Shaping a minibinder against a HicB family protein

The starting design is a 63-residue minibinder that lays two helices against its target, a protein of a HicB family toxin-antitoxin system from Mycobacteriales.

Target sequence: MNKTYEVRVTRDGRWWMVRIPELDELTQARRIGEVPRMAREAVALHLGVPVDRVAVEVTIEVADLPVSELIRAVLEHRSRAEELAKQALAESKSLARELASRDVPMRDIGEMLHLSHQRVHQLVEK

Starting binder: MTVKRLERHLARYERILRKIVKFLAAGPNREELLRILAFYQREYRESEAALRRAKREEERRAA

Structure prediction before any mutation:
Amino acid sequence: MNKTYEVRVTRDGRWWMVRIPELDELTQARRIGEVPRMAREAVALHLGVPVDRVAVEVTIEVADLPVSELIRAVLEHRSRAEELAKQALAESKSLARELASRDVPMRDIGEMLHLSHQRVHQLVEK
Amino acid sequence: MTVKRLERHLARYERILRKIVKFLAAGPNREELLRILAFYQREYRESEAALRRAKREEERRAA
């Protein structure tokens, strides 16, 4: 596992065209999820080495869109949103319990936190 | 999808299959090569069926 091969992927009809420019190799895949494995296999076949010795770096282009870059940004933003939602839930739980310990009614806690009465009950009771 | 595009993709699968068979004759990695061969054979058969359907559809529309 000494070298990473660049793999350029484009769309042609119902196929993903999988090019390895350094080796002047080309294969094709029906499903995008199979592309990294198929690219590694194509390199391994070309070089006569085991597949587990091959690394690839895949770049996807659809027309002139930098799809890999755009996907990375989307997934990063979704991950950050999930982390923030997790943090907000933890903060809501902590605050709801603190308010309840000060005898604030569950209904009022829900209105303050913009949570349903049932949801506040779950947070405080757990 | 056109008959011509399907024919190009089938030709690409055929080249890949020939390469795998060549490496099978040459030596090691037989189990791995057979799995790869089976995958591409299945893809080829499915694409060939799609080509036959496309050719029949073209014939019906031309008549």

The binder's first helix crosses the target's strands, placing H9 and Y13 against target W15 and Q28. Its second helix meets the target helix carrying M38 and E41. All structures and effects on binding here are computed, not measured. Each step edits the current lead, initially this design.

Will the target be bound less tightly after R to D at position 12 and E to W at position 43? Binder R12 rests on target M17 and Q28, while E43 grazes target R30. Yes, less tightly, the prediction says. No reliable pose emerges, so the cause is unclear.

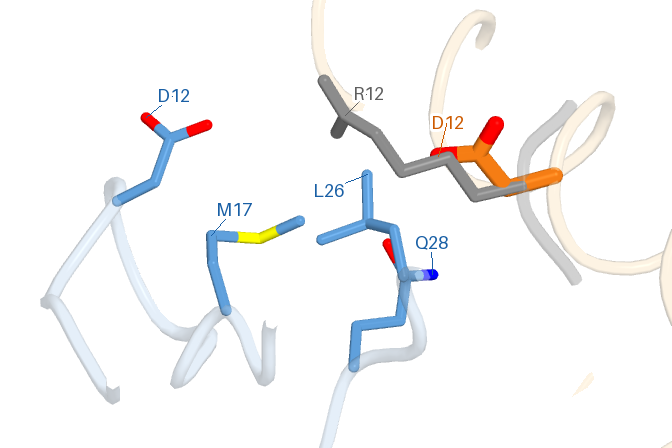
R to D at position 12, overlaid on the earlier pose, with the old side chain gray, the new orange, and target M17 and Q28 blue. Throughout, dashed lines are the polar contacts of just the one model drawn; the text counts only contacts that most of the models share.

Can a variant with H to R at position 9 and R to I at position 12 out-bind the current lead? Binder H9 hydrogen-bonds to target Q28 and the D12 backbone, and R12 touches target M17 and Q28. No, it is predicted to fall short, with no dependable placement to explain why.

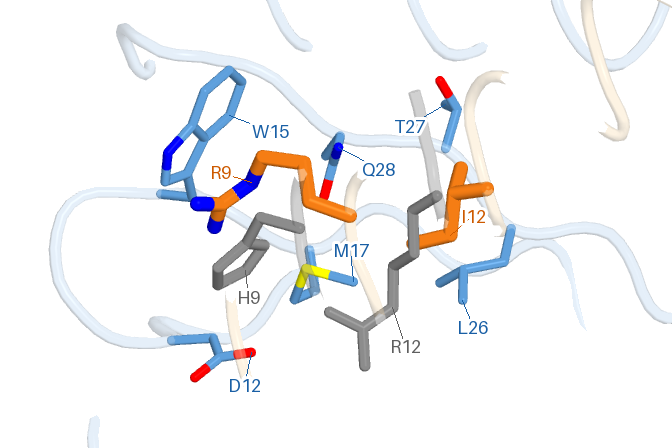
H to R at position 9 and R to I at position 12, near target W15 and Q28.

Do R to Q at position 5 and Y to F at position 13 improve complementarity? Binder R5 forms a salt bridge with target D12, and Y13 hydrogen-bonds to target W15. No, modelled binding worsens. The pose is uncertain, though losing either polar contact could contribute.

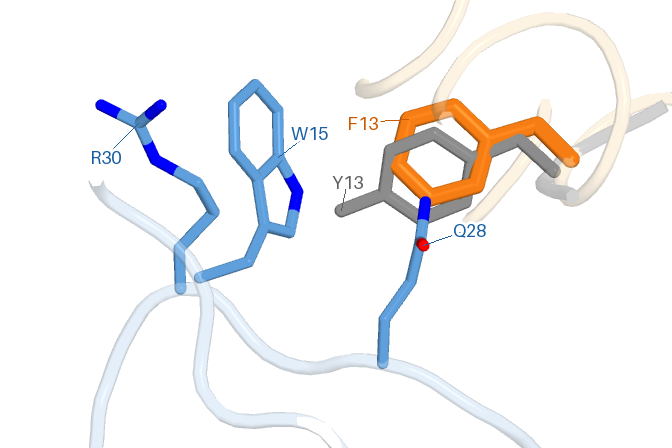
Y to F at position 13, overlaid near target W15 and Q28.

I need a binder at least as good as the current lead. Do M to G at position 1 and E to R at position 59 clear that bar? Binder M1 touches target R14 and W15, while E59 has no lasting partner. Yes, the variant roughly matches it in prediction, but is not kept. Neither new residue holds a contact, suggesting M1 is dispensable.

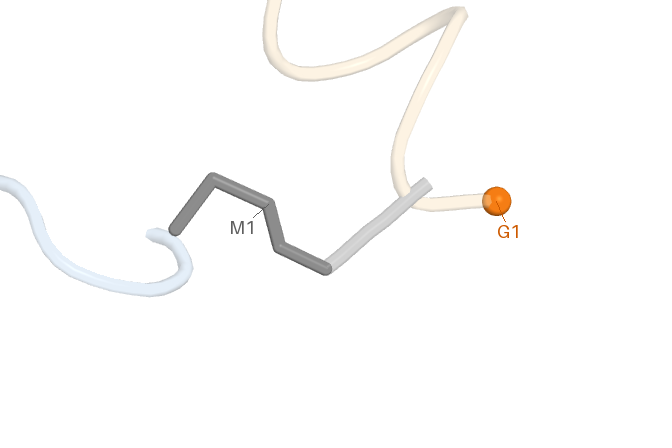
M to G at position 1, with no target residue close enough to draw.

Will binding loosen after H to Q at position 9 and Y to W at position 13? Both original residues lie against target W15 and Q28. Yes, it is expected to loosen. The variant finds no convincing pose, and neither edit can be blamed alone.

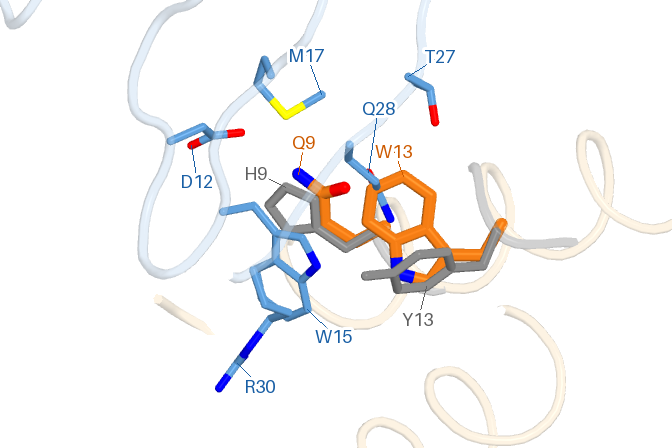
H to Q at position 9 and Y to W at position 13, overlaid near target W15 and Q28.

Can Y to L at position 13 with F to W at position 23 beat the current lead? Binder Y13 bonds to target W15, and F23 leans on target L45. No, the pair falls short in prediction, with a placement too uncertain to interpret.

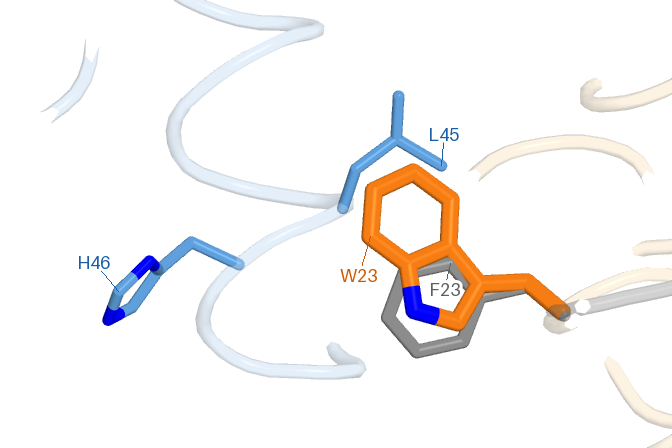
F to W at position 23, overlaid near target L45 and H46.

Does I to M at position 36 improve the fit? Binder I36 sits against target E41. Yes, predicted binding improves greatly, and this becomes the current lead. M36 touches both target E41 and L45, probably because its longer, flexible chain reaches more nonpolar surface. Elsewhere, binder R15 gains a salt bridge to target E25, and F23 reaches target G48.

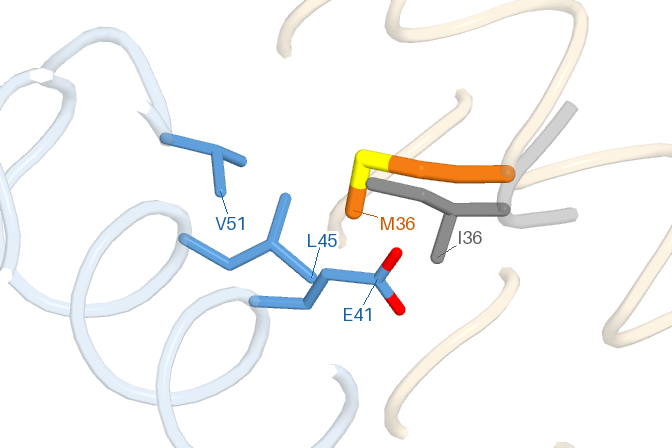
I to M at position 36, beside target E41, L45 and V51.

Is a variant with K to R at position 19 and F to L at position 39 at least as good as the current lead? Binder K19 pairs with target E25, and F39 covers target M38. No, it is computed to fall far short. Without a trustworthy pose, the cause stays open.

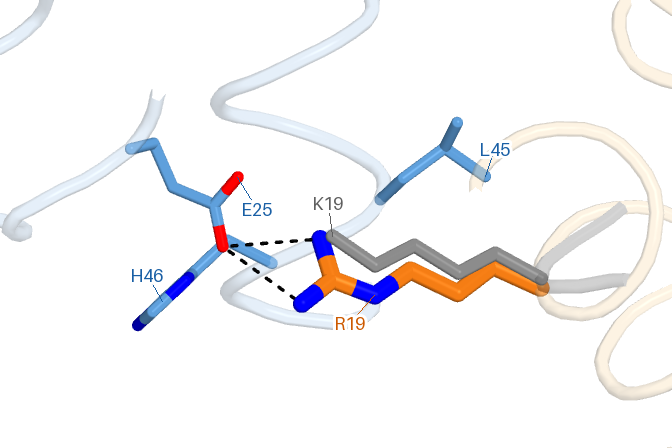
K to R at position 19, near target E25, L45 and H46.

Will the target be held less tightly after Y to L at position 13 and F to M at position 23? Binder Y13 contacts target W15 and Q28, and F23 meets target L45 and G48. Yes, far less tightly, by prediction. No clear pose forms, and either lost aromatic ring might matter.

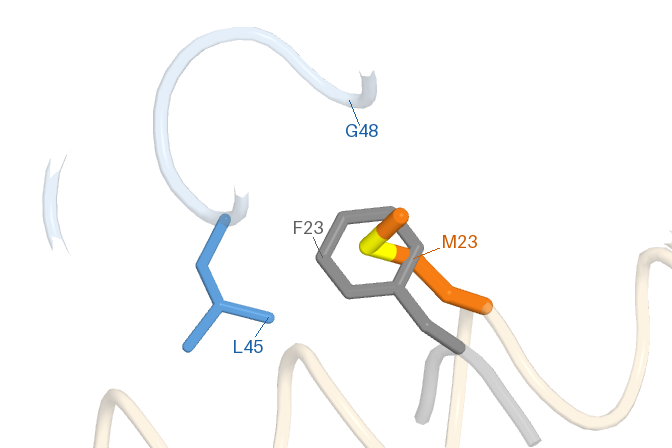
F to M at position 23, near target L45 and G48.

Can Y to W at position 13 with N to V at position 29 out-bind the current lead? Binder Y13 hydrogen-bonds to target W15, and N29, in the loop, touches target P50. Yes, it is predicted to, and both edits carry forward. W13 lies against target W15, Q28 and M38, while V29 has no stable contact. The larger ring plausibly links the target's strands and helix, although it fared worse earlier alongside glutamine at position 9.

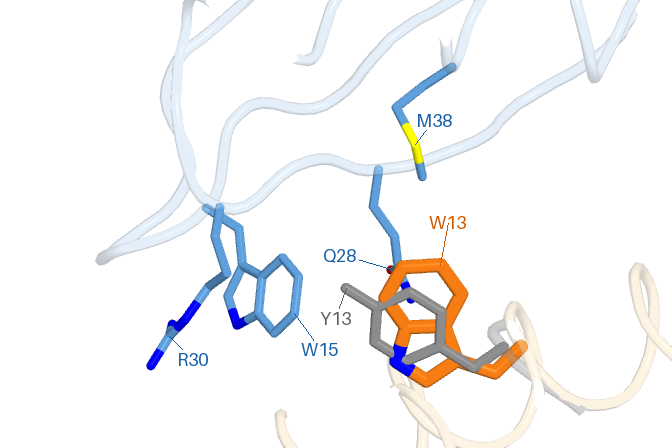
Y to W at position 13, among target W15, Q28 and M38.

Do R to E at position 5 and E to D at position 32 improve complementarity? Binder R5 pairs with target D12, and E32 hydrogen-bonds to the target's V51 backbone. No, modelled binding is about unchanged, and the current lead stays. E5 loses the salt bridge, which seems expendable, while D32 preserves the backbone bond.

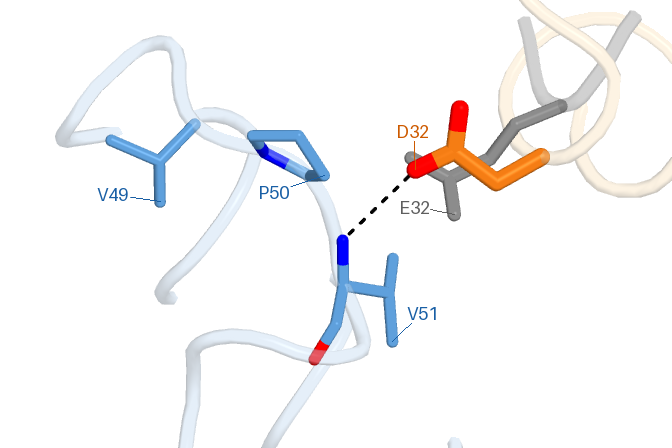
E to D at position 32, beside target P50 and V51.

Do H to R at position 9 and R to I at position 12 clear the bar the current lead now sets? Binder H9 bonds to target W15 and Q28, and R12 touches target M17, L26 and Q28. Yes, they surpass it in prediction, and both are kept. R9 forms a salt bridge with target D12, as does binder R8, and I12 settles on target L26, T27 and Q28. This same pair hurt the starting design, so its value apparently depends on the intervening edits.

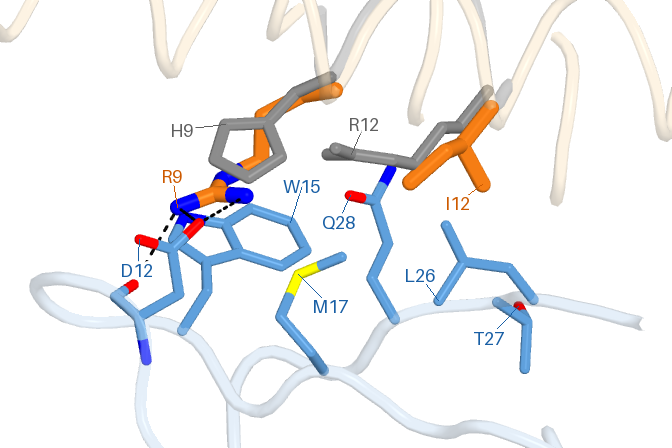
H to R at position 9 and R to I at position 12, near target D12, L26 and Q28.

Will binding weaken after R to W at position 9 and E to Q at position 43? The old residues form salt bridges with target D12 and R30, respectively. Yes, it is expected to weaken. W9 still touches target D12, W15 and Q28, but Q43 only brushes the target. Losing one or both charge pairs may be responsible.

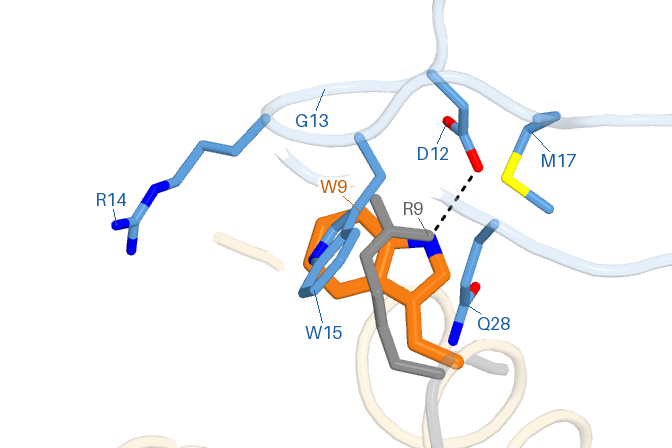
R to W at position 9, near target D12, W15 and Q28.

Can I to M at position 20 with E to K at position 32 outdo the current lead? Binder I20 touches target L45, and E32 bonds to the target's V51 backbone. No, predicted binding falls short. M20 retains its contact, but K32 loses the bond, and binder K19 and F23 leave target L45. Disturbed packing could contribute, as could lysine's inability to accept a hydrogen bond.

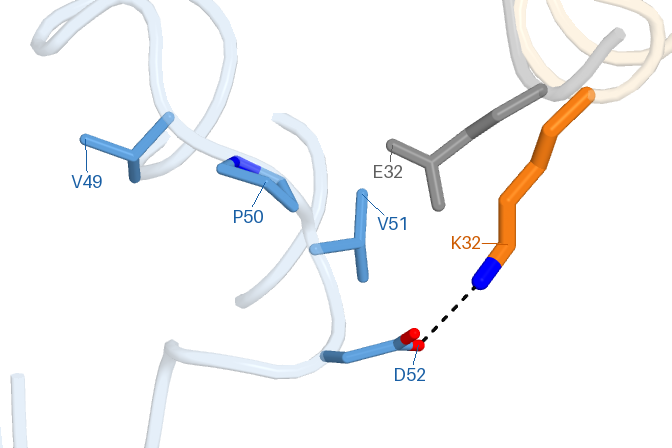
E to K at position 32, near target V51 and D52.

Do R to T at position 9 and E to M at position 32 improve the interface? Binder R9 pairs with target D12, and E32 holds the target's V51 backbone. No, computed binding worsens sharply. T9 bonds to target W15 and Q28, while M32 makes no lasting contact. The missing backbone bond is a plausible cause, though not an isolated one.

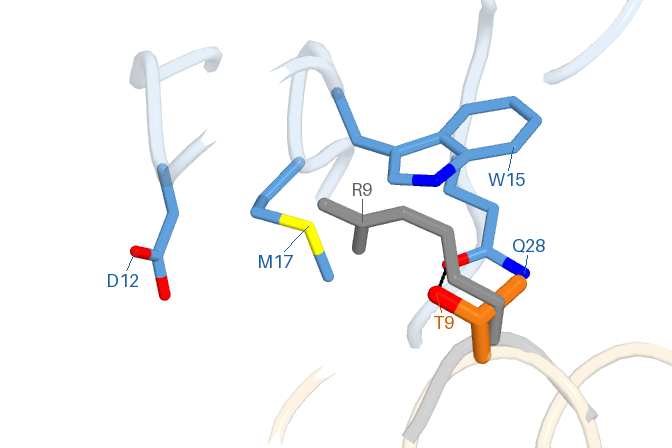
R to T at position 9, near target D12, W15 and Q28.

Do R to Y at position 5 and F to W at position 39 at least equal the current lead? Binder R5 contacts target D12 and G13, and F39 rests on target R37 and M38. Yes, they roughly match it in prediction, without replacing it. Y5 bonds to the target backbone at D12 and R14, perhaps offsetting contacts that binder R9 loses. W39 keeps the old ring's partners.

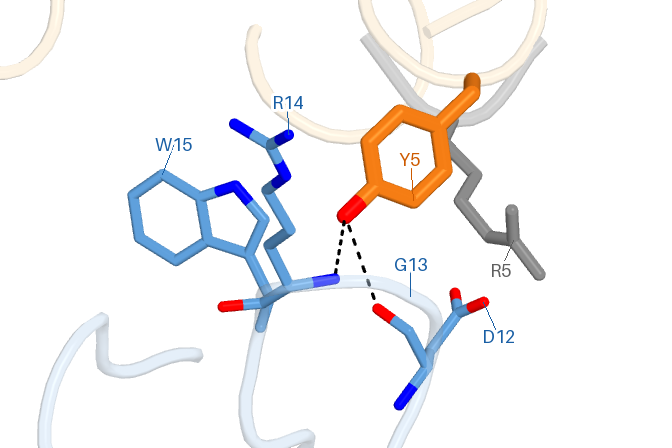
R to Y at position 5, near target D12, G13 and R14.

Will the target be bound less tightly after R to K at position 5 and R to E at position 9? Both arginines pair with target D12. No, about equally tightly in the model, so the current lead stands. K5 keeps its salt bridge, and E9 hydrogen-bonds to target W15. A positive charge at position 9 therefore seems optional.

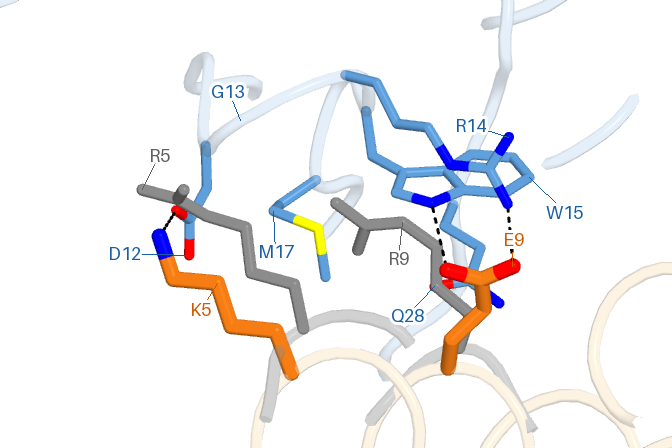
R to K at position 5 and R to E at position 9, near target D12 and W15.

Can W to S at position 13 out-bind the current lead? Binder W13 spans target W15, Q28 and M38. No, it is predicted to fall far short. S13 offers only a hydrogen bond to target Q28, which apparently cannot replace the ring's broad packing.

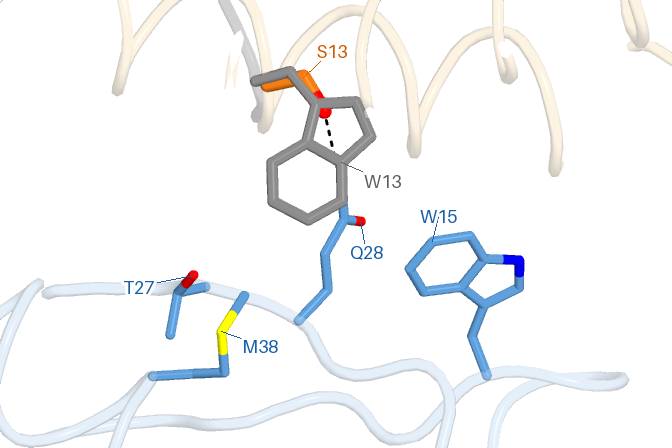
W to S at position 13, among target W15, Q28 and M38.

The best design overall carries R9, I12, W13, V29 and M36, and is predicted to bind far better than the start.

Final binder: MTVKRLERRLAIWERILRKIVKFLAAGPVREELLRMLAFYQREYRESEAALRRAKREEERRAA

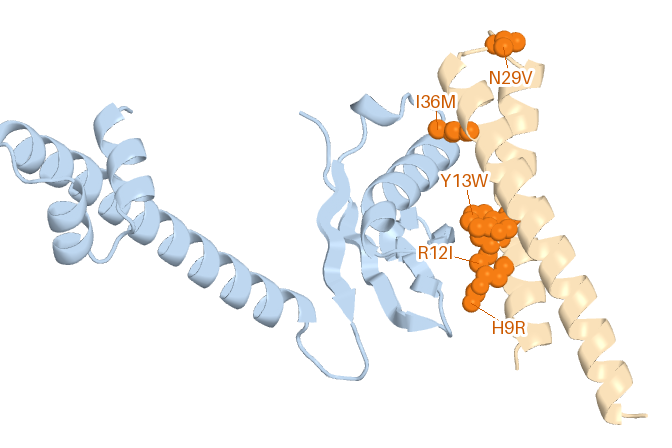
The final complex, with the target pale blue, the binder pale orange and the changed side chains as orange spheres.

The predictions most clearly favor methionine at binder position 36, reaching target E41 and L45, and a large aromatic at position 13, covering target W15, Q28 and M38. With those present, they favor arginine at position 9 together with isoleucine at 12 along the target's strands.

Paired edits suggest, less firmly, keeping an acidic side chain at position 32 for the target's V51 backbone, aromatics at 23 and 39 against the target's helix, and binder K19 and E43 opposite target E25 and R30. Positions 1 and 5 appear tolerant. The predictions argue against shrinking position 13, removing the acid at 32, or assuming that an edit behaves alike in every background.